Shaping a Minibinder for a Periplasmic Heavy Metal Sensor

The site on this periplasmic heavy metal sensor from a Deltaproteobacteria bacterium mixes greasy patches with charged and polar side chains, spread over helices and loops. A binder has to cover the former without stranding the latter away from water or a partner. Here a 74-residue minibinder is mutated in rounds, each compared with the baseline, the best design so far. All structures and binding effects are computed, and none has been tested experimentally.

Target sequence: MNKVRKLIIGTTLFAAMSALAVFNTPMAAAQEVPGKRPFTHGDRMLGGFAGAPLISIALKHKDELKLTTEQVSNLEKIRTHYQSQVTSPQQQLTAMEKEIATLTQQTPANLIQIKAKIQEAEKYRSELRYLRVEALENGRSVLTAQQQDQLKSLVRSTHDQFRKQPGQPS

Starting binder: SEFDRVLDEFFRAFRDPDVDEDEIGEVWLRLLALARRSDNGDDITLAYFAYEALRERFPEFPRKYSEAENLDFY

Predicted starting complex, target first:
Amino acid sequence: MNKVRKLIIGTTLFAAMSALAVFNTPMAAAQEVPGKRPFTHGDRMLGGFAGAPLISIALKHKDELKLTTEQVSNLEKIRTHYQSQVTSPQQQLTAMEKEIATLTQQTPANLIQIKAKIQEAEKYRSELRYLRVEALENGRSVLTAQQQDQLKSLVRSTHDQFRKQPGQPS
Amino acid sequence: SEFDRVLDEFFRAFRDPDVDEDEIGEVWLRLLALARRSDNGDDITLAYFAYEALRERFPEFPRKYSEAENLDFY
């Protein structure tokens, strides 16, 4: 069995990426065909990887991208800042989901309390979702246009490796 | 590496059309934990692609785990 980056993934994975809301984070769309969205080209937002962890992959490939020392420092600062920013709302969301699960298992269930907790949990989910979009956009804007194009190619290459099917022994 | 072994486990589970959502979700949580620990951008990206595969197949997956709702790697 060929391990790791040579994996059997069907076209279902690719179609999922083209359909998900993660595509909705804008990045430069290079070759979008107008009108109807073709399934064979369902990753129009730069291969549909707008939600990809762009900062971490850019830092991994900093020599290939020719990142300056200042760019590396800025990317590391952005990543650390947002990791710090999400810690408290993530802990709050986790605690609220635990409490909702407990309340939901009670008989009779306290529906007023459950509704209030669900609504509060959704506020933290909304905040966390926005923070991810903001983090990735701030990270992307550190790069030159050429570096951004090279990064898109790296993300696409990694995705192709993820989808590549080596022969699988059974 | 341990990440590579767990990623292989993820793909074996994902190929099974009858896989239990909770079973493969727990494999993904292990994959995510390993990617965070390594701080390897390639592993982090592969964990992200595995996450996107799970979201397509199991649309409610992200809401079952707070880790799937908040991908705190960038």
């Amino acid at each position: 069995m060929n391990k790791v980056r040579k994996l059997i993934i069907g076209t279902t994975l690719f179609a999922a990426m083209s359909a998900l809301a993660v595509f909705n984070t804008p990045m430069a769309a290079a070759q979008e065909v107008p009108g109807k969205r073709p399934f064979t080209h369902g990753d129009r937002m730069l291969g549909g990887f707008a939600g990809a962890p762009l900062i971490s992959i850019a830092l991994k490939h900093k020599d290939e991208l020719k990142l300056t020392t200042e760019q590396v420092s800025n990317l590391e600062k952005i990543r650390t800042h947002y990791q710090s920013q999400v810690t408290s709302p993530q802990q709050q969301l986790t605690a609220m989901e635990k409490e909702i699960a407990t309340l939901t298992q009670q008989t009779p269930a306290n529906l007023i309390q459950i509704k209030a907790k669900i609504q509060e949990a959704e506020k933290y989910r909304s905040e966390l979702r926005y923070l991810r979009v903001e983090a990735l956009e701030n990270g992307r804007s550190v790069l030159t246009a050429q570096q951004q194009d090279q990064l898109k190619s790296l993300v696409r290459s990694t995705h192709d490796q993820f989808r590549k099917q080596p022969g699988q022994p059974s | 590496s341990e990440f590579d072994r767990v990623l292989d486990e993820f793909f074996r589970a994902f190929r099974d059309p009858d896989v239990d959502e909770d079973e493969i979700g727990e494999v993904w949580l292990r994959l995510l934990a390993l990617a965070r620990r390594s701080d390897n951008g390639d592993d982090i990206t592969l964990a992200y692609f595995a996450y996107e595969a799970l979201r397509e197949r199991f649309p409610e997956f992200p809401r079952k785990y707070s880790e799937a709702e908040n991908l705190d790697f960038y």

Problem: Give me a call on A50L with L71A: keep, cut, or indifferent?

Solution: Cut; predicted binding worsens sharply. Binder Ala50, in helix 3, rests against target Phe162, whereas leucine only grazes target Leu13. In the binder's tail, Leu71 skims target Arg132, and its replacement settles on target Val86. The pose moves, and binder Phe11, Thr45 and Leu46 lose contacts with target Phe162 or Thr158. Crowding at position 50 is plausible, but neither mutation is tested alone.

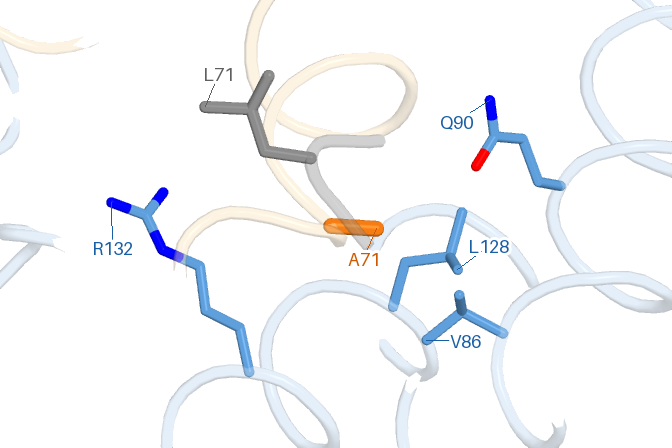
L71A near target Val86, Gln90, Leu128 and Arg132, with the old side chain gray, the new one orange and target residues blue. Each close-up shows one of several predicted models, with close polar atoms joined by dashes; the text follows the consensus of the predictions, so the two can differ.

Problem: Could D43Y boost the binder's predicted affinity for the target?

Solution: No, it is predicted to reduce binding greatly. Binder Asp43, in helix 3, forms a salt bridge with target Arg5. Tyrosine removes the charge and adds bulk, and either could matter, but the variant gives no reliable complex to inspect.

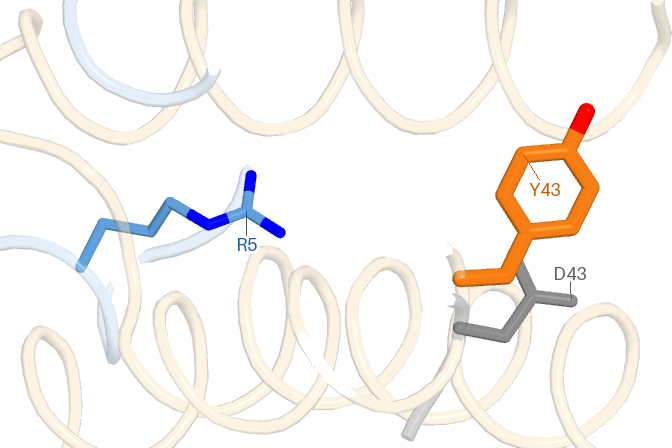
D43Y beside target Arg5.

Problem: Before I order F3W with L7E, are they expected to hurt binding?

Solution: Yes, predicted binding suffers badly. In binder helix 1, Phe3 brushes target Arg5 and Leu7 lies against target Val4. The variant cannot be placed with confidence. A charge on a greasy contact may be costly, though the larger tryptophan could share the blame.

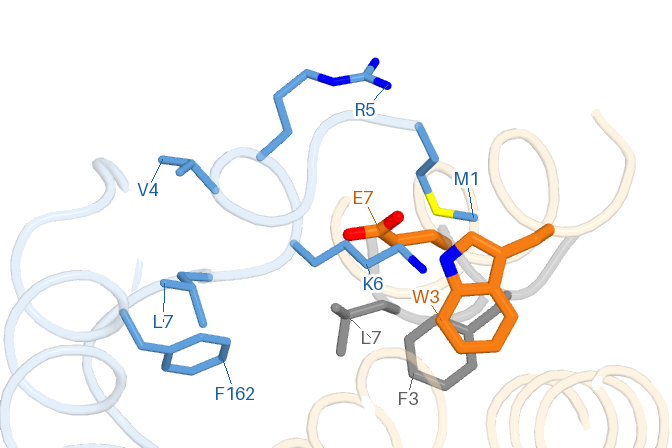
L7E and F3W with target residues including Val4, Arg5 and Phe162.

Problem: Is the G41T variant predicted to bind worse than the baseline?

Solution: No, it is expected to bind about the same. Binder Gly41, early in helix 3, hardly reaches target Lys60, while threonine leans on target Ser56. As the pose adjusts, binder Asp39 gains a hydrogen bond to target Gln83 and binder Asp42 pairs with Lys60. Binder Thr45 and Leu46 leave target Thr158, however, and binder Arg63 loses target Glu122. The exchanges seem to cancel, and the baseline stands.

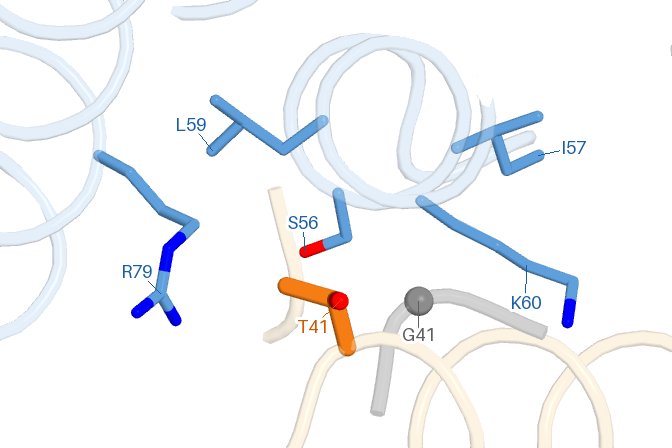
G41T among target Ser56, Ile57, Leu59, Lys60 and Arg79.

Problem: What is the call on D4K with G41A: keep, cut, or indifferent?

Solution: Indifferent; predicted binding is flat. Binder Asp4, in helix 1, gives up its salt bridge to target Arg5, and lysine merely skims target Gln165. Binder Ala41 now meets target Lys60 and His61, with its own backbone hydrogen bonding to the histidine in a shifted pose. Either the bridge matters little or the new contacts offset it. Neither mutation is kept.

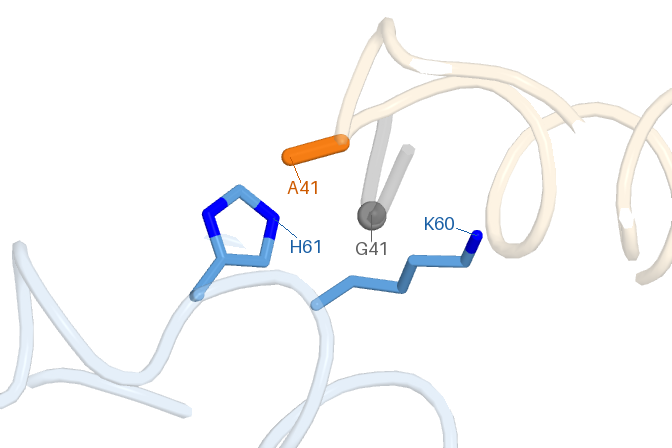
G41A beside target Lys60 and His61, with the old binder laid onto the new pose.

Problem: Could F14L strengthen modelled binding?

Solution: No, binding is predicted to stay level. Binder Phe14, in helix 1, has no lasting target contact, and leucine only brushes target Gln168, so the ring appears dispensable. The pose moves and binder Ala50 parts from target Phe162 without evident cost. The baseline is unchanged.

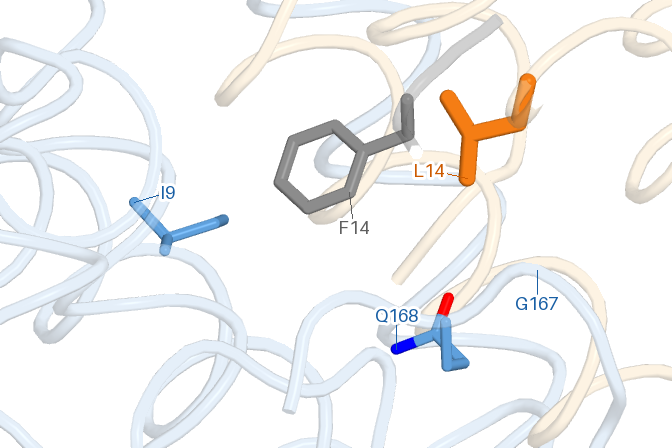
F14L near target Ile9, Gly167 and Gln168.

Problem: Before S66E goes on the order sheet, is it expected to hurt binding?

Solution: No, it is predicted to help. Binder Ser66, in the loop after helix 4, hydrogen bonds to target Thr94, whereas glutamate only lightly touches Thr94 and neighbouring Gln90. These contacts do not explain the gain, although a negative charge may suit a target face that carries arginines. S66E joins the baseline.

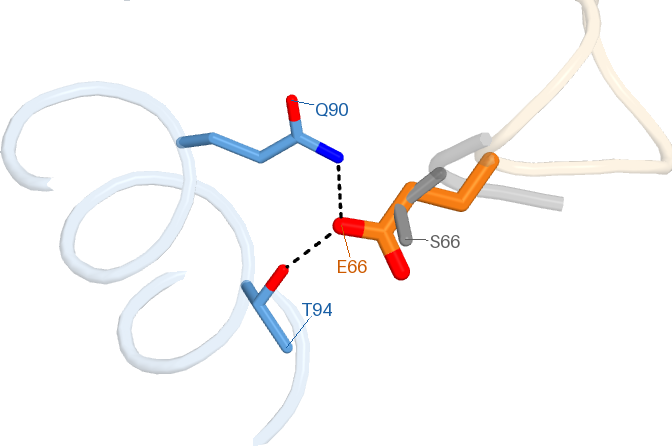
S66E beside target Gln90 and Thr94.

Problem: Should we expect G41L with F73W to bind worse than the baseline?

Solution: Yes, the prediction is worse. Binder Leu41 presses on target Ser56, Leu59 and Lys60, where glycine made only glancing contact. In the tail, Trp73 preserves the contact with target Pro53 and the backbone hydrogen bond to target Arg132. The pose shifts, and despite gains elsewhere, binder Asp42 loses target His61 and binder Ile44 loses Ser56. Leucine may be too large where alanine and threonine fit, but tryptophan's share is unknown.

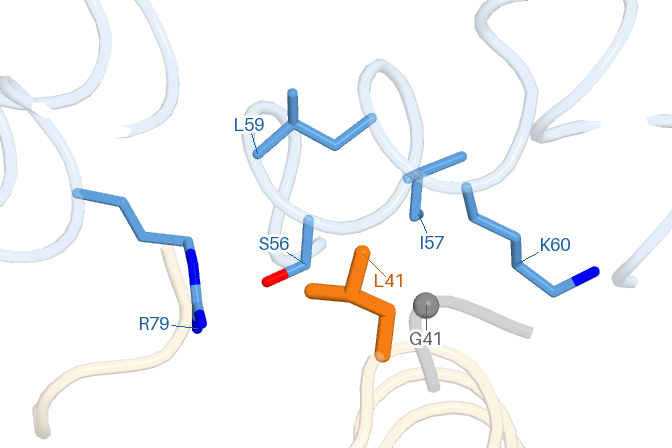
G41L among target Ser56, Ile57, Leu59, Lys60 and Arg79.

Problem: Keep, cut, or indifferent on F11Y with I44V?

Solution: Indifferent; modelled binding hardly changes. In helix 1, binder Tyr11 retains phenylalanine's contact with target Phe162, adds a hydrogen bond to that residue's backbone and reaches target Gln165. In helix 3, shortening Ile44 to valine keeps target Pro53 but releases target Ser56. The pose moves, and a gain may be masking a loss. The baseline stands.

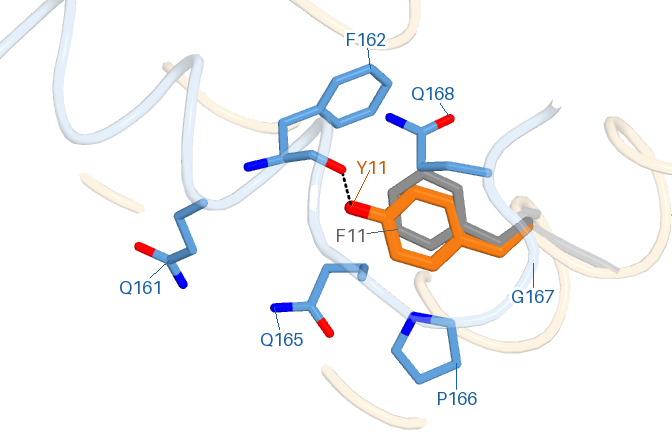
F11Y near target Gln161, Phe162 and Gln165, with the old binder laid onto the new pose.

Problem: Could F11H raise the computed affinity?

Solution: No, it is expected to weaken binding severely, and no dependable pose emerges. Binder Phe11 lies against target Phe162. Since tyrosine is tolerated in the previous pair, the position seems to need a large, greasy ring, which the smaller and more polar histidine cannot supply.

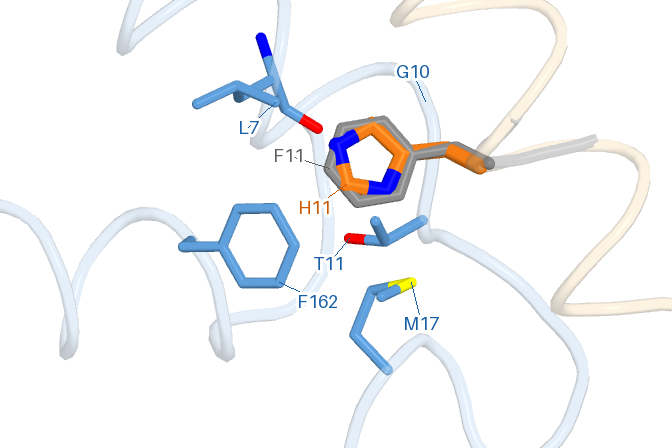
F11H near target Leu7, Met17 and Phe162, with the variant laid onto the earlier design's pose.

Problem: Before I order I44W with A50W, do they hurt predicted binding?

Solution: Yes, the predicted loss is large. Binder Ile44 sits against target Pro53 and Ser56, and binder Ala50 against target Phe162. With tryptophan at both, no trustworthy complex forms. Helix 3 probably lacks room for such bulk, though either ring could be responsible.

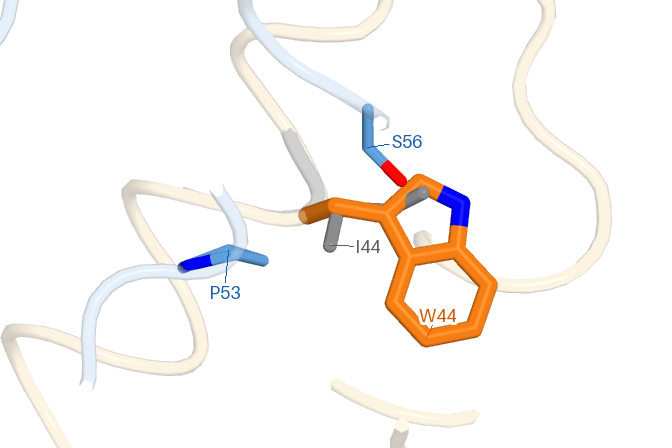
I44W beside target Pro53 and Ser56, with the variant laid onto the earlier design's pose.

Problem: Is D39Y expected to bind worse than the baseline?

Solution: Yes, the prediction is far worse. Binder Asp39, in the loop before helix 3, forms a salt bridge with target Arg79. Tyrosine cannot reproduce that charge pairing and may also disturb the loop. The variant's pose is too uncertain to tell these apart.

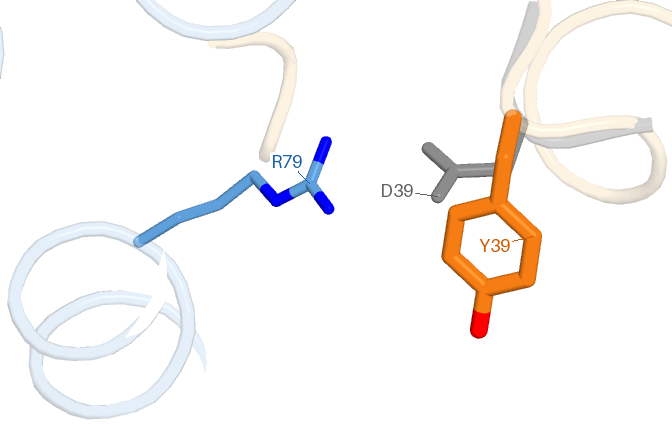
D39Y beside target Arg79, with the variant laid onto the earlier design's pose.

Problem: Give me a call on I44A: keep, cut, or indifferent?

Solution: Cut; predicted binding worsens. Binder Ile44 covers target Pro53 and Ser56, while alanine holds neither steadily. Valine still reaches the proline in its tolerated pair, suggesting that this spot needs a medium-sized hydrophobic side chain.

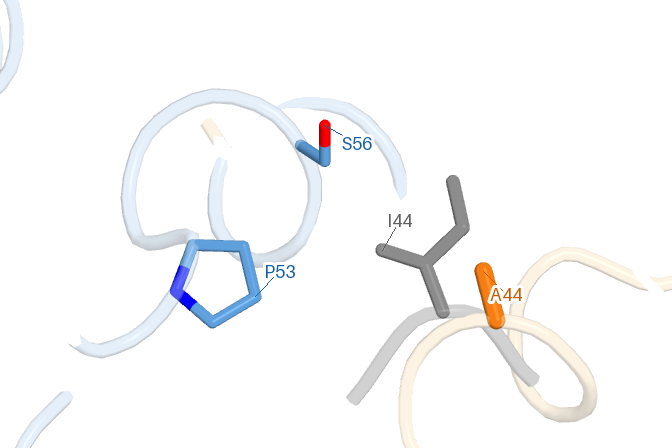
I44A beside target Pro53 and Ser56.

Problem: Could L32A with R37A boost the modelled affinity?

Solution: Yes, they are predicted to boost it. Both lie in binder helix 2, with no steady target contact before or after. The pose shifts and binder Tyr74 loses target Leu136, so the contacts offer no explanation. Alanine's preference for helices or the removal of a positive charge might act indirectly. Both mutations enter the baseline, with neither credited alone.

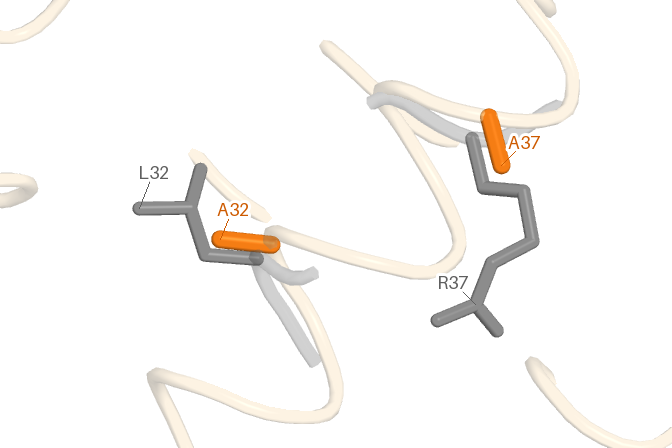
R37A and L32A, with no target residue close enough to be drawn.

Problem: Before I order T45I, is it expected to hurt binding?

Solution: Yes, predicted binding drops steeply. Binder Thr45, in helix 3, nestles against target Ile57 and Thr158. Isoleucine keeps Ile57 but trades Thr158 for target Ile9, Ser56 and Lys60. Other packing appears in the shifted pose, yet binder Asp39 loses its bridge to target Arg79, binder Asp42 its hydrogen bond to target His61, and binder Ile44 its hold on Ser56. The larger, greasier side chain seems to push the helix out of register.

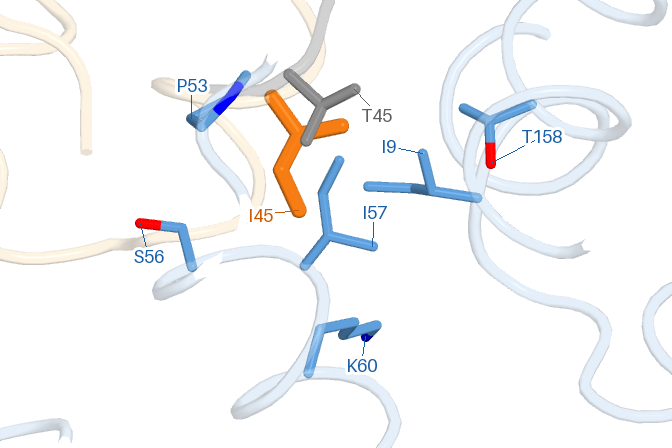
T45I among target Ile9, Ser56, Ile57, Lys60 and Thr158.

Problem: Is the variant with N70I and Y74V predicted to bind worse than the baseline?

Solution: Yes, it is computed to bind worse. Binder Asn70 rests on target Val86 and Gln90, while isoleucine only grazes target Arg132. The binder's terminal Tyr74 sits among target Ile55, Arg79, Tyr82, Gln83, Arg132 and Ala135. Valine keeps backbone hydrogen bonds to the target and side-chain contact with Arg79, Tyr82 and now Leu136, but fills less of this pocket. The pose moves, and binder Glu69 loses target Leu93 and Arg125. Either mutation could be loosening the tail.

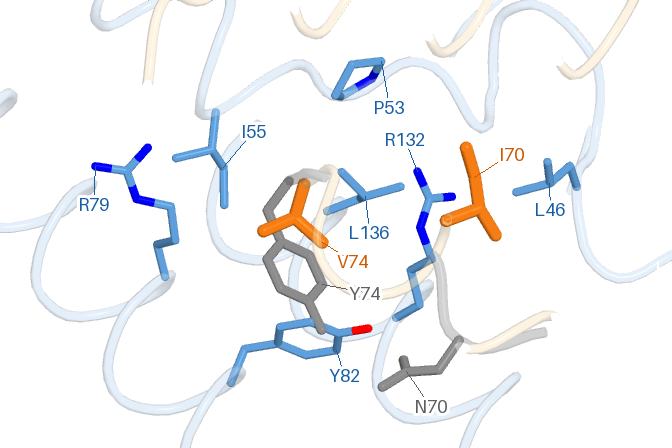
Y74V and N70I with target residues including Ile55, Arg79, Tyr82 and Arg132.

Problem: What about L46M: keep, cut, or indifferent?

Solution: Cut; predicted binding worsens. At binder position 46 in helix 3, both side chains contact target Thr158 and Phe162, but the pose shifts and binder Asn70 leaves target Val86. The local contacts do not explain the loss; flexible methionine may seat the helix less firmly than branched leucine.

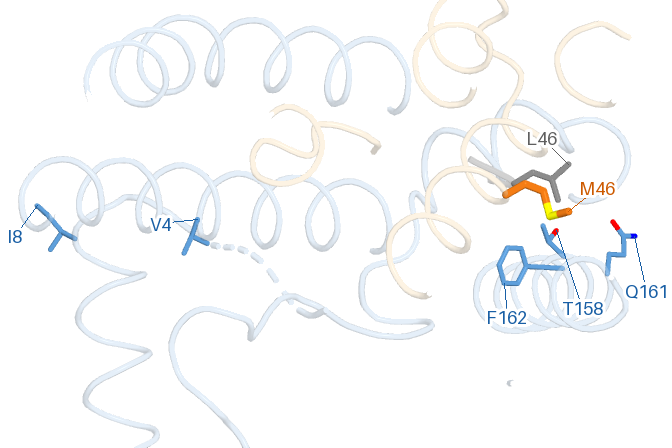
L46M near target Thr158, Gln161 and Phe162.

The best design carries L32A, R37A and S66E. It has a confidently modelled interface and is predicted to bind far better than the starting binder.

Final binder: SEFDRVLDEFFRAFRDPDVDEDEIGEVWLRLAALARASDNGDDITLAYFAYEALRERFPEFPRKYEEAENLDFY

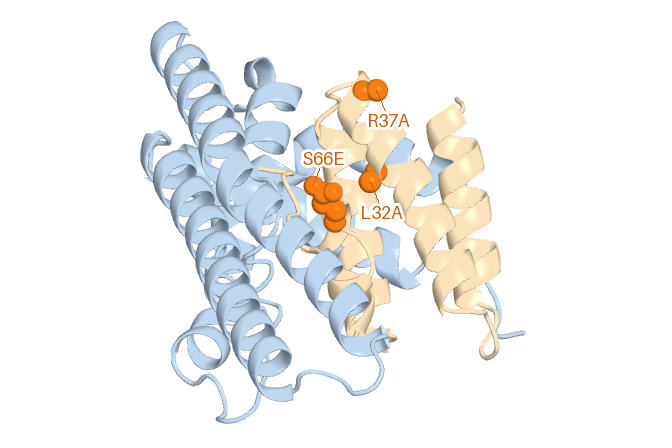
The whole final complex, with the target pale blue, the binder pale orange and side chains that differ from the start shown as orange spheres.

The predictions favor a closely fitted hydrophobic centre. Around target Phe162 and Thr158, that means a large aromatic ring at binder position 11, threonine at 45, leucine at 46 and probably a small residue at 50. Binder Phe49 also lines this patch but is untested. Target Pro53 is best served by a medium, branched side chain at binder position 44, and the tail appears to benefit from keeping Asn70 and the pocket-filling Tyr74.

Around that centre, the models favor acidic binder residues: Asp39 facing target Arg79, Asp43, which starts out paired with target Arg5, and Glu66 near target Gln90. They also favor the alanine pair at binder positions 32 and 37, away from the interface. They argue against replacing those aspartates with tyrosine, putting histidine at position 11, or adding bulk along helix 3, where extra contacts can displace existing ones.